Substitutions in a minibinder against putative enoyl-CoA hydratase 1

The target was putative enoyl-CoA hydratase 1: MSETTTAKTVVPFDEVKNLAGTDLGVTEWREVTQQMIDTFADATDDHQWIHTDPERAKDGPFGAPIAHGFLTLSLIIPFWSELFDVSGVKTKVNYGLDKVRFTSPVKVGSRIRMQITVKEVSEVKGNGLHLVADGTIEIEGQERPAVVATFLSRFYA

The starting minibinder was: RTALEKRLLAVIEDYADENGFNVFYAEAVLDTFLKQSGGQIRSPENGIRMLEAYLEKHHDAFEQ

All structures and binding effects described here were computed, and only experiments could confirm them.

The first mutant, H58K in the binder's third helix, was a far poorer predicted binder than the starting design, which remained the reference. The histidine had rested against target G60 and P61 and hydrogen-bonded to the backbone of target D59. With lysine, the binder could not be placed reliably, suggesting that a flexible, charged chain was no substitute for a ring against this loop.

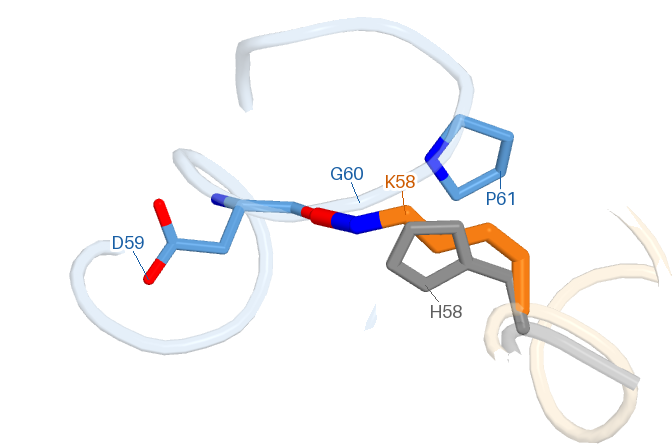
H58K beside target D59, G60 and P61, with the old side chain in gray, the new one in orange and target residues in blue. Here and below, any dashes link polar atoms that lie close in one sampled model; the description keeps to bonds found in a majority of the models.

Y25P, in the second helix, made predicted binding much weaker. The tyrosine had lain against target F62 and the stretch from F102 to P105, and no dependable arrangement emerged without it. Proline removes the aromatic surface and tends to disrupt helices, so either effect could have been responsible.

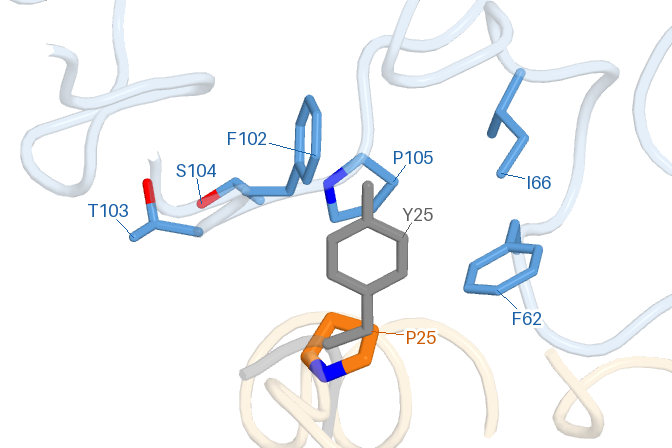
Y25P with target F62, I66 and F102 to P105.

With D60K in the third helix, the design was far less likely to bind, by the model. The aspartate had formed a salt bridge with target R56, touched W49 and hydrogen-bonded through its backbone to Q48. The mutant's position on the target was uncertain, plausibly because lysine brought a positive charge toward the arginine.

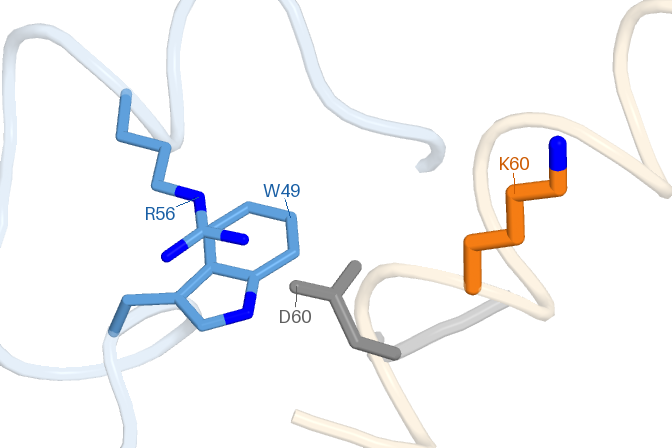
D60K, overlaid on the earlier design's pose, with target W49 and R56.

The modelled interaction got weaker with Y25H, and the starting design stayed in place. No clear binding geometry was found. Histidine keeps a ring, but a smaller and more polar one, which probably covered the patch around target F62 and P105 less well than tyrosine.

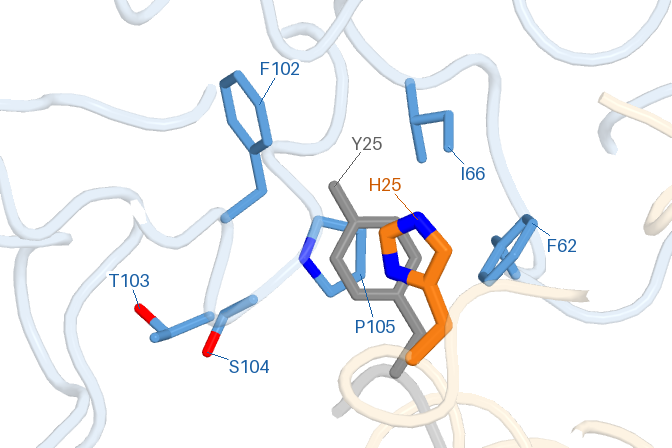
Y25H among target F62, I66 and F102 to P105.

F24D, in the second helix, improved the modelled interface, and this mutant became the reference. Phenylalanine had leaned on target R101 and T103. Aspartate kept the T103 contact, formed a salt bridge with R101 and gained a backbone hydrogen bond to target R144, so a negative charge appeared to suit this basic patch. Elsewhere, binder F62 gained contact with target F62, while binder V29 lost touch with target P61 and binder H58 lost its hydrogen bond to target D59.

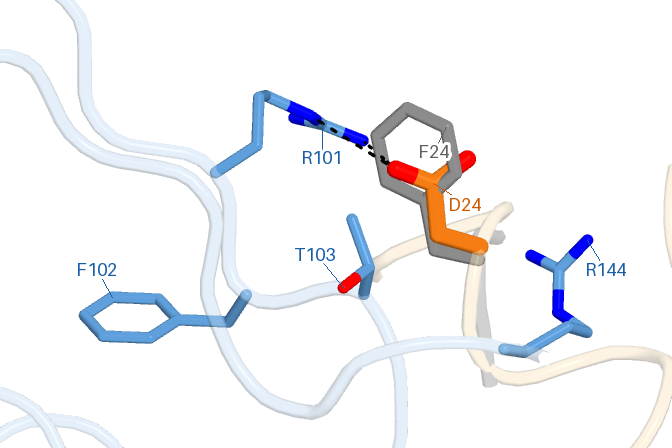
F24D with target R101, F102, T103 and R144.

The next mutant combined D24W and Y25V, and was a much poorer predicted binder, with no trustworthy placement. Tryptophan could not supply the salt bridge to target R101, and valine lacked the reach of tyrosine. Because the substitutions came together, their shares of the loss could not be separated.

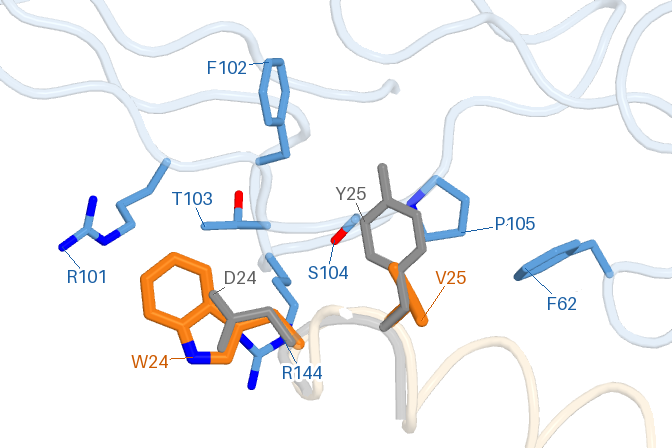
D24W and Y25V with target F62, R101 to P105 and R144.

Predicted binding was weaker with D24L, so aspartate was retained. Leucine still touched target R101 and T103, as the original phenylalanine had, but the salt bridge and the hydrogen bond to R144 disappeared, as did the contact between binder F62 and target F62. This supported the idea that charge pairing mattered more here than hydrophobic contact.

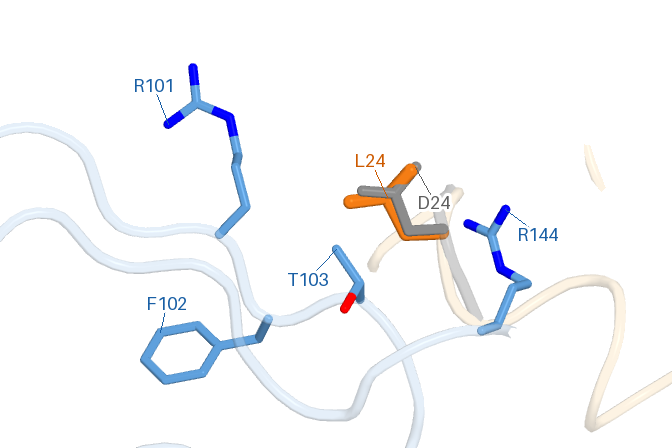
D24L next to target R101, F102, T103 and R144.

With T32Y, further along the second helix, the modelled interface deteriorated. Threonine had sat against target P61 and F62 while hydrogen-bonding to the P61 backbone. Tyrosine kept both neighbours and reached G63, but gave up that bond. Although binder Y54 picked up a bond to the same backbone, binder Y25 lost contact with target F62, and binder Q36 and D60 lost hydrogen bonds to target G60 and Q48, respectively. The larger ring seemed to have disturbed the surrounding fit.

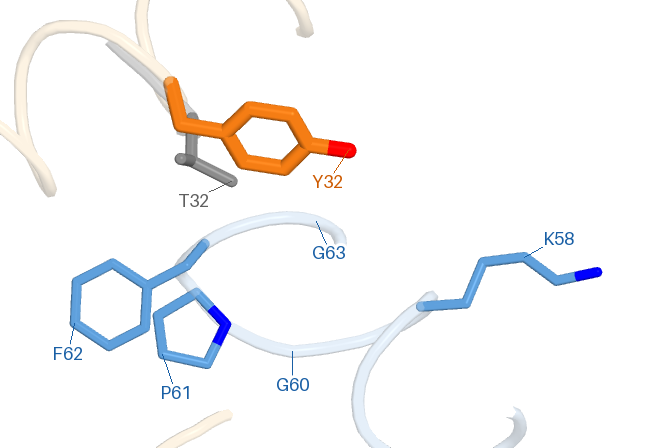
T32Y with target K58 and G60 to G63.

V23E, at the start of the second helix, left predicted binding about the same and was not carried forward. Neither valine nor glutamate made lasting contact with the target. An added negative charge in this region apparently offered little unless it engaged a partner.

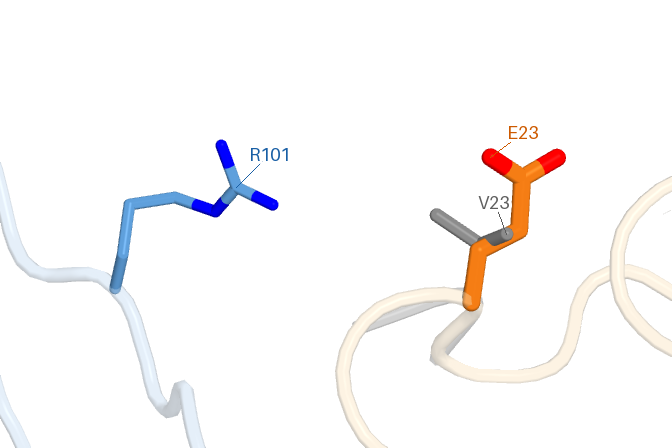
V23E shown with target R101.

T32F made the design much less likely to bind, by the model, and left its placement unresolved. Phenylalanine has no hydroxyl to donate a hydrogen bond to the backbone of target P61. Taken with T32Y, the result suggested that this position suited a small polar side chain better than an aromatic ring.

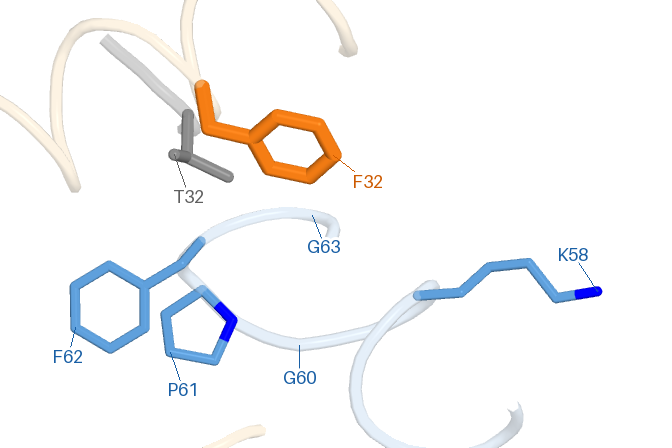
T32F beside target K58 and G60 to G63.

A61Y and F62L, made together at the end of the third helix, greatly weakened the modelled interaction. In the reference, binder A61 had nestled against target W49 and P61, and binder F62 against target P61 and F62. The mutant gave no reliable complex. Crowding by the tyrosine, loss of the phenylalanine ring, or both could have accounted for this.

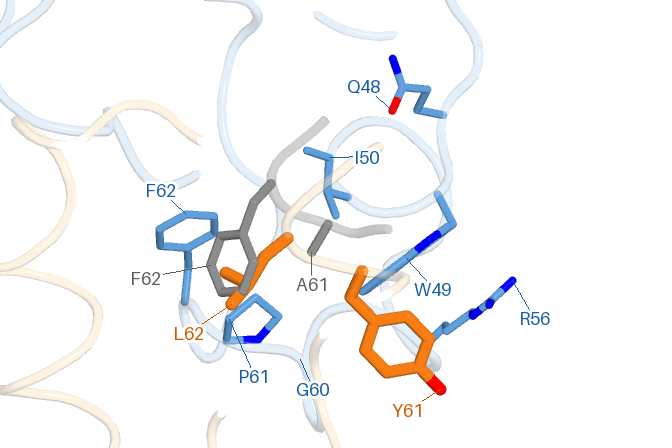
A61Y and F62L with target Q48 to I50, R56 and G60 to F62.

The Y25T mutant was a far poorer predicted binder, again without a settled position on the target. Threonine retains a hydroxyl but is probably too short to span target F62 and the F102 to P105 stretch. A hydroxyl alone did not seem to replace what tyrosine provided.

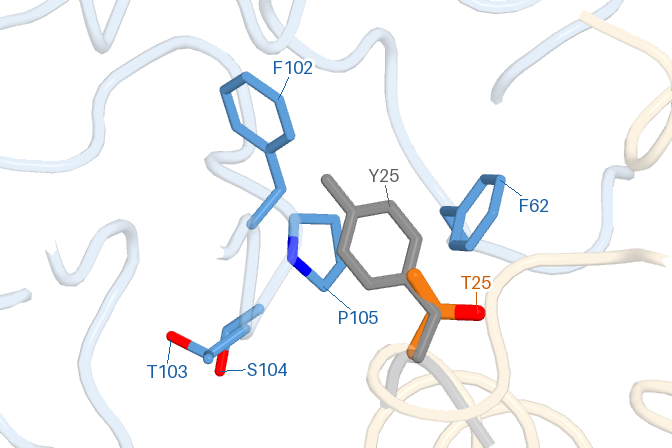
Y25T with target F62 and F102 to P105.

The modelled interface deteriorated sharply with the binder substitution F62I. The phenylalanine had met the rings of target P61 and F62, and with isoleucine no convincing arrangement was found. Since both side chains are hydrophobic, the flat shape or longer reach of the ring was probably what mattered.

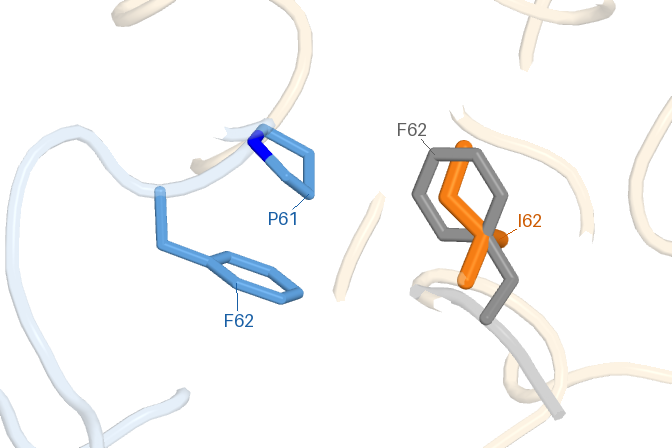
Binder F62I next to target P61 and F62.

Pairing Y25K with Q36L, both in the second helix, made predicted binding far weaker, so the reference still carried only F24D. The mutant, whose placement was uncertain, lacked both the tyrosine ring and the glutamine amide that had hydrogen-bonded to the backbone of target G60. Earlier results made position 25 a likely contributor, but neither substitution was tested alone.

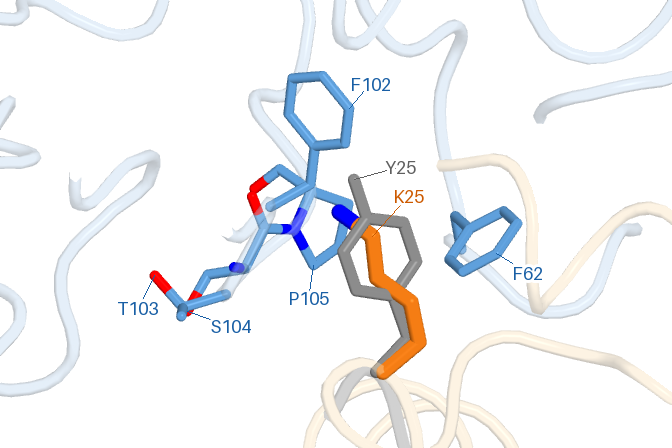
Y25K, overlaid on the earlier design's pose, with target F62 and F102 to P105.

D17E in the first helix and H58Y in the third together gave a better predicted binder, and both entered the reference. Position 17 had no persistent target contact before or after. Y58 kept the histidine's contacts with target G60 and P61, extended to W49 and restored the hydrogen bond to the D59 backbone. These gains offered a plausible explanation, although a contribution from D17E could not be excluded.

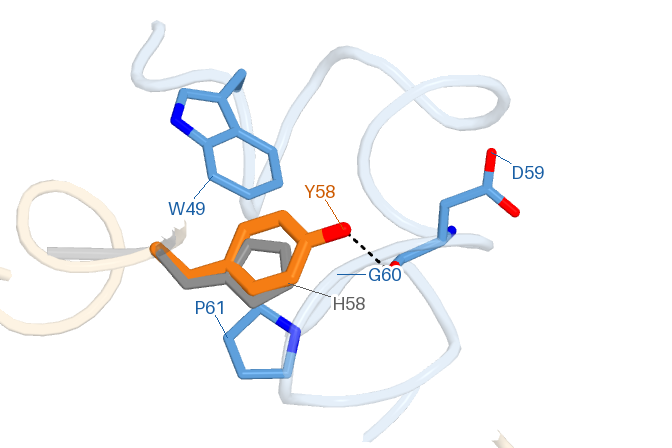
H58Y with target W49, D59, G60 and P61.

Y58K made the modelled interaction much weaker. The tyrosine had bridged target W49 and the D59 to P61 segment, whereas the lysine mutant had no well-defined binding geometry. Lysine had now fared badly in place of both histidine and tyrosine, pointing to a preference for a ring that can also form hydrogen bonds.

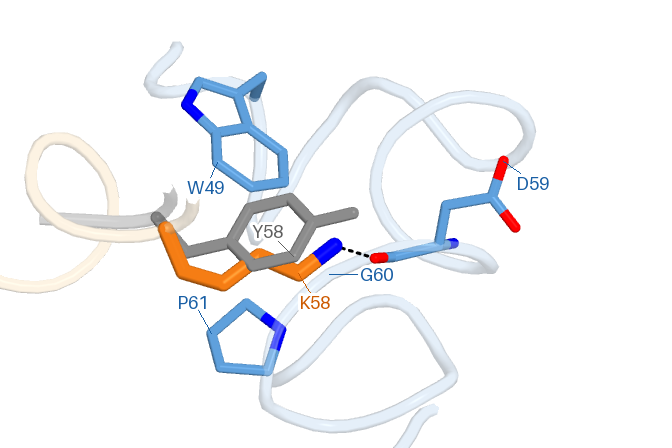
Y58K beside target W49, D59, G60 and P61.

By the model, the Q36M mutant was far less likely to bind. In the current reference, glutamine hydrogen-bonded to the backbones of target D59 and G60, while methionine merely touched D59. The two side chains are similar in size, so the loss probably reflected the missing amide and its bonds to exposed backbone.

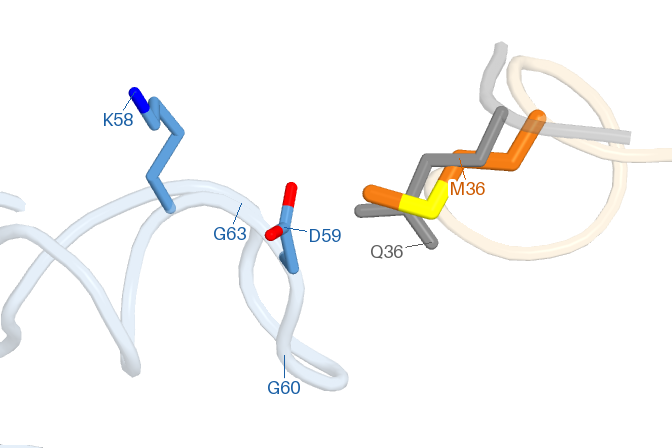
Q36M with target K58, D59, G60 and G63.

With A16F in the first helix, predicted binding was stronger, and the mutant became the new reference. Neither alanine nor phenylalanine consistently touched the target, so the contacts did not explain the gain. The larger side chain may have steadied the binder's own fold, but that remained conjecture.

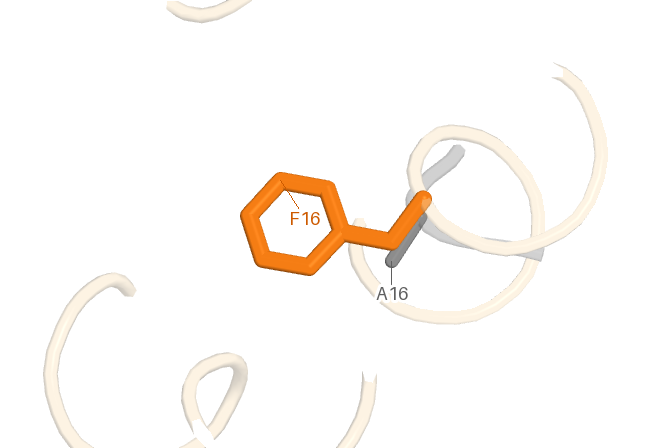
A16F, with no target residue near enough to be drawn.

A61V, in the third helix, gave a poorer predicted binder and was not kept. Alanine had fitted against target W49 and P61; valine stayed on W49 but touched I50 instead of P61. The neighbouring binder D60 also lost its hydrogen bonds to target Q48 and W49, suggesting that even modest extra bulk shifted the end of this helix.

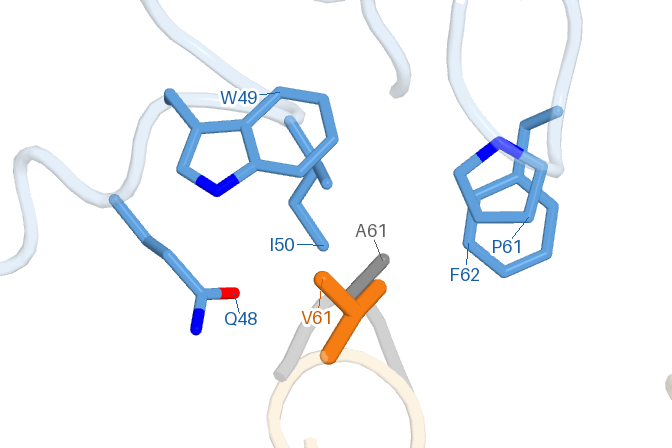
A61V among target Q48, W49, I50, P61 and F62.

The best design overall carried A16F, D17E, F24D and H58Y. It was a far better predicted binder than the starting design, and its interface was modelled with confidence. Its sequence was: RTALEKRLLAVIEDYFEENGFNVDYAEAVLDTFLKQSGGQIRSPENGIRMLEAYLEKYHDAFEQ

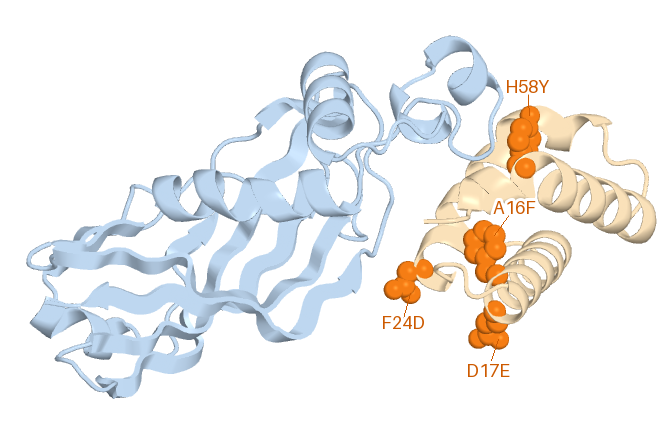
The whole final complex, with the target in pale blue, the binder in pale orange and side chains that differ from the start as orange spheres.

The predictions favored a binder whose second and third helices gathered around the target's G60 to F62 loop, with a salt bridge on either side. Aromatic residues carried much of the contact: binder Y25 across target F62 and F102 to P105, binder Y58 between target W49 and P61, and binder F62 against target P61 and F62. Aspartates were favored at binder positions 24 and 60, opposite target R101 and R56. Binder T32 and Q36 supplied hydrogen bonds to the target backbone from D59 to P61, and a small alanine suited binder position 61. Away from the interface, phenylalanine was favored at position 16.

The predictions argued against lysine at binder positions 58 and 60, hydrophobic residues at 24, smaller or non-aromatic replacements at 25 and 62, added bulk at 32 and 61, and loss of the amide at 36.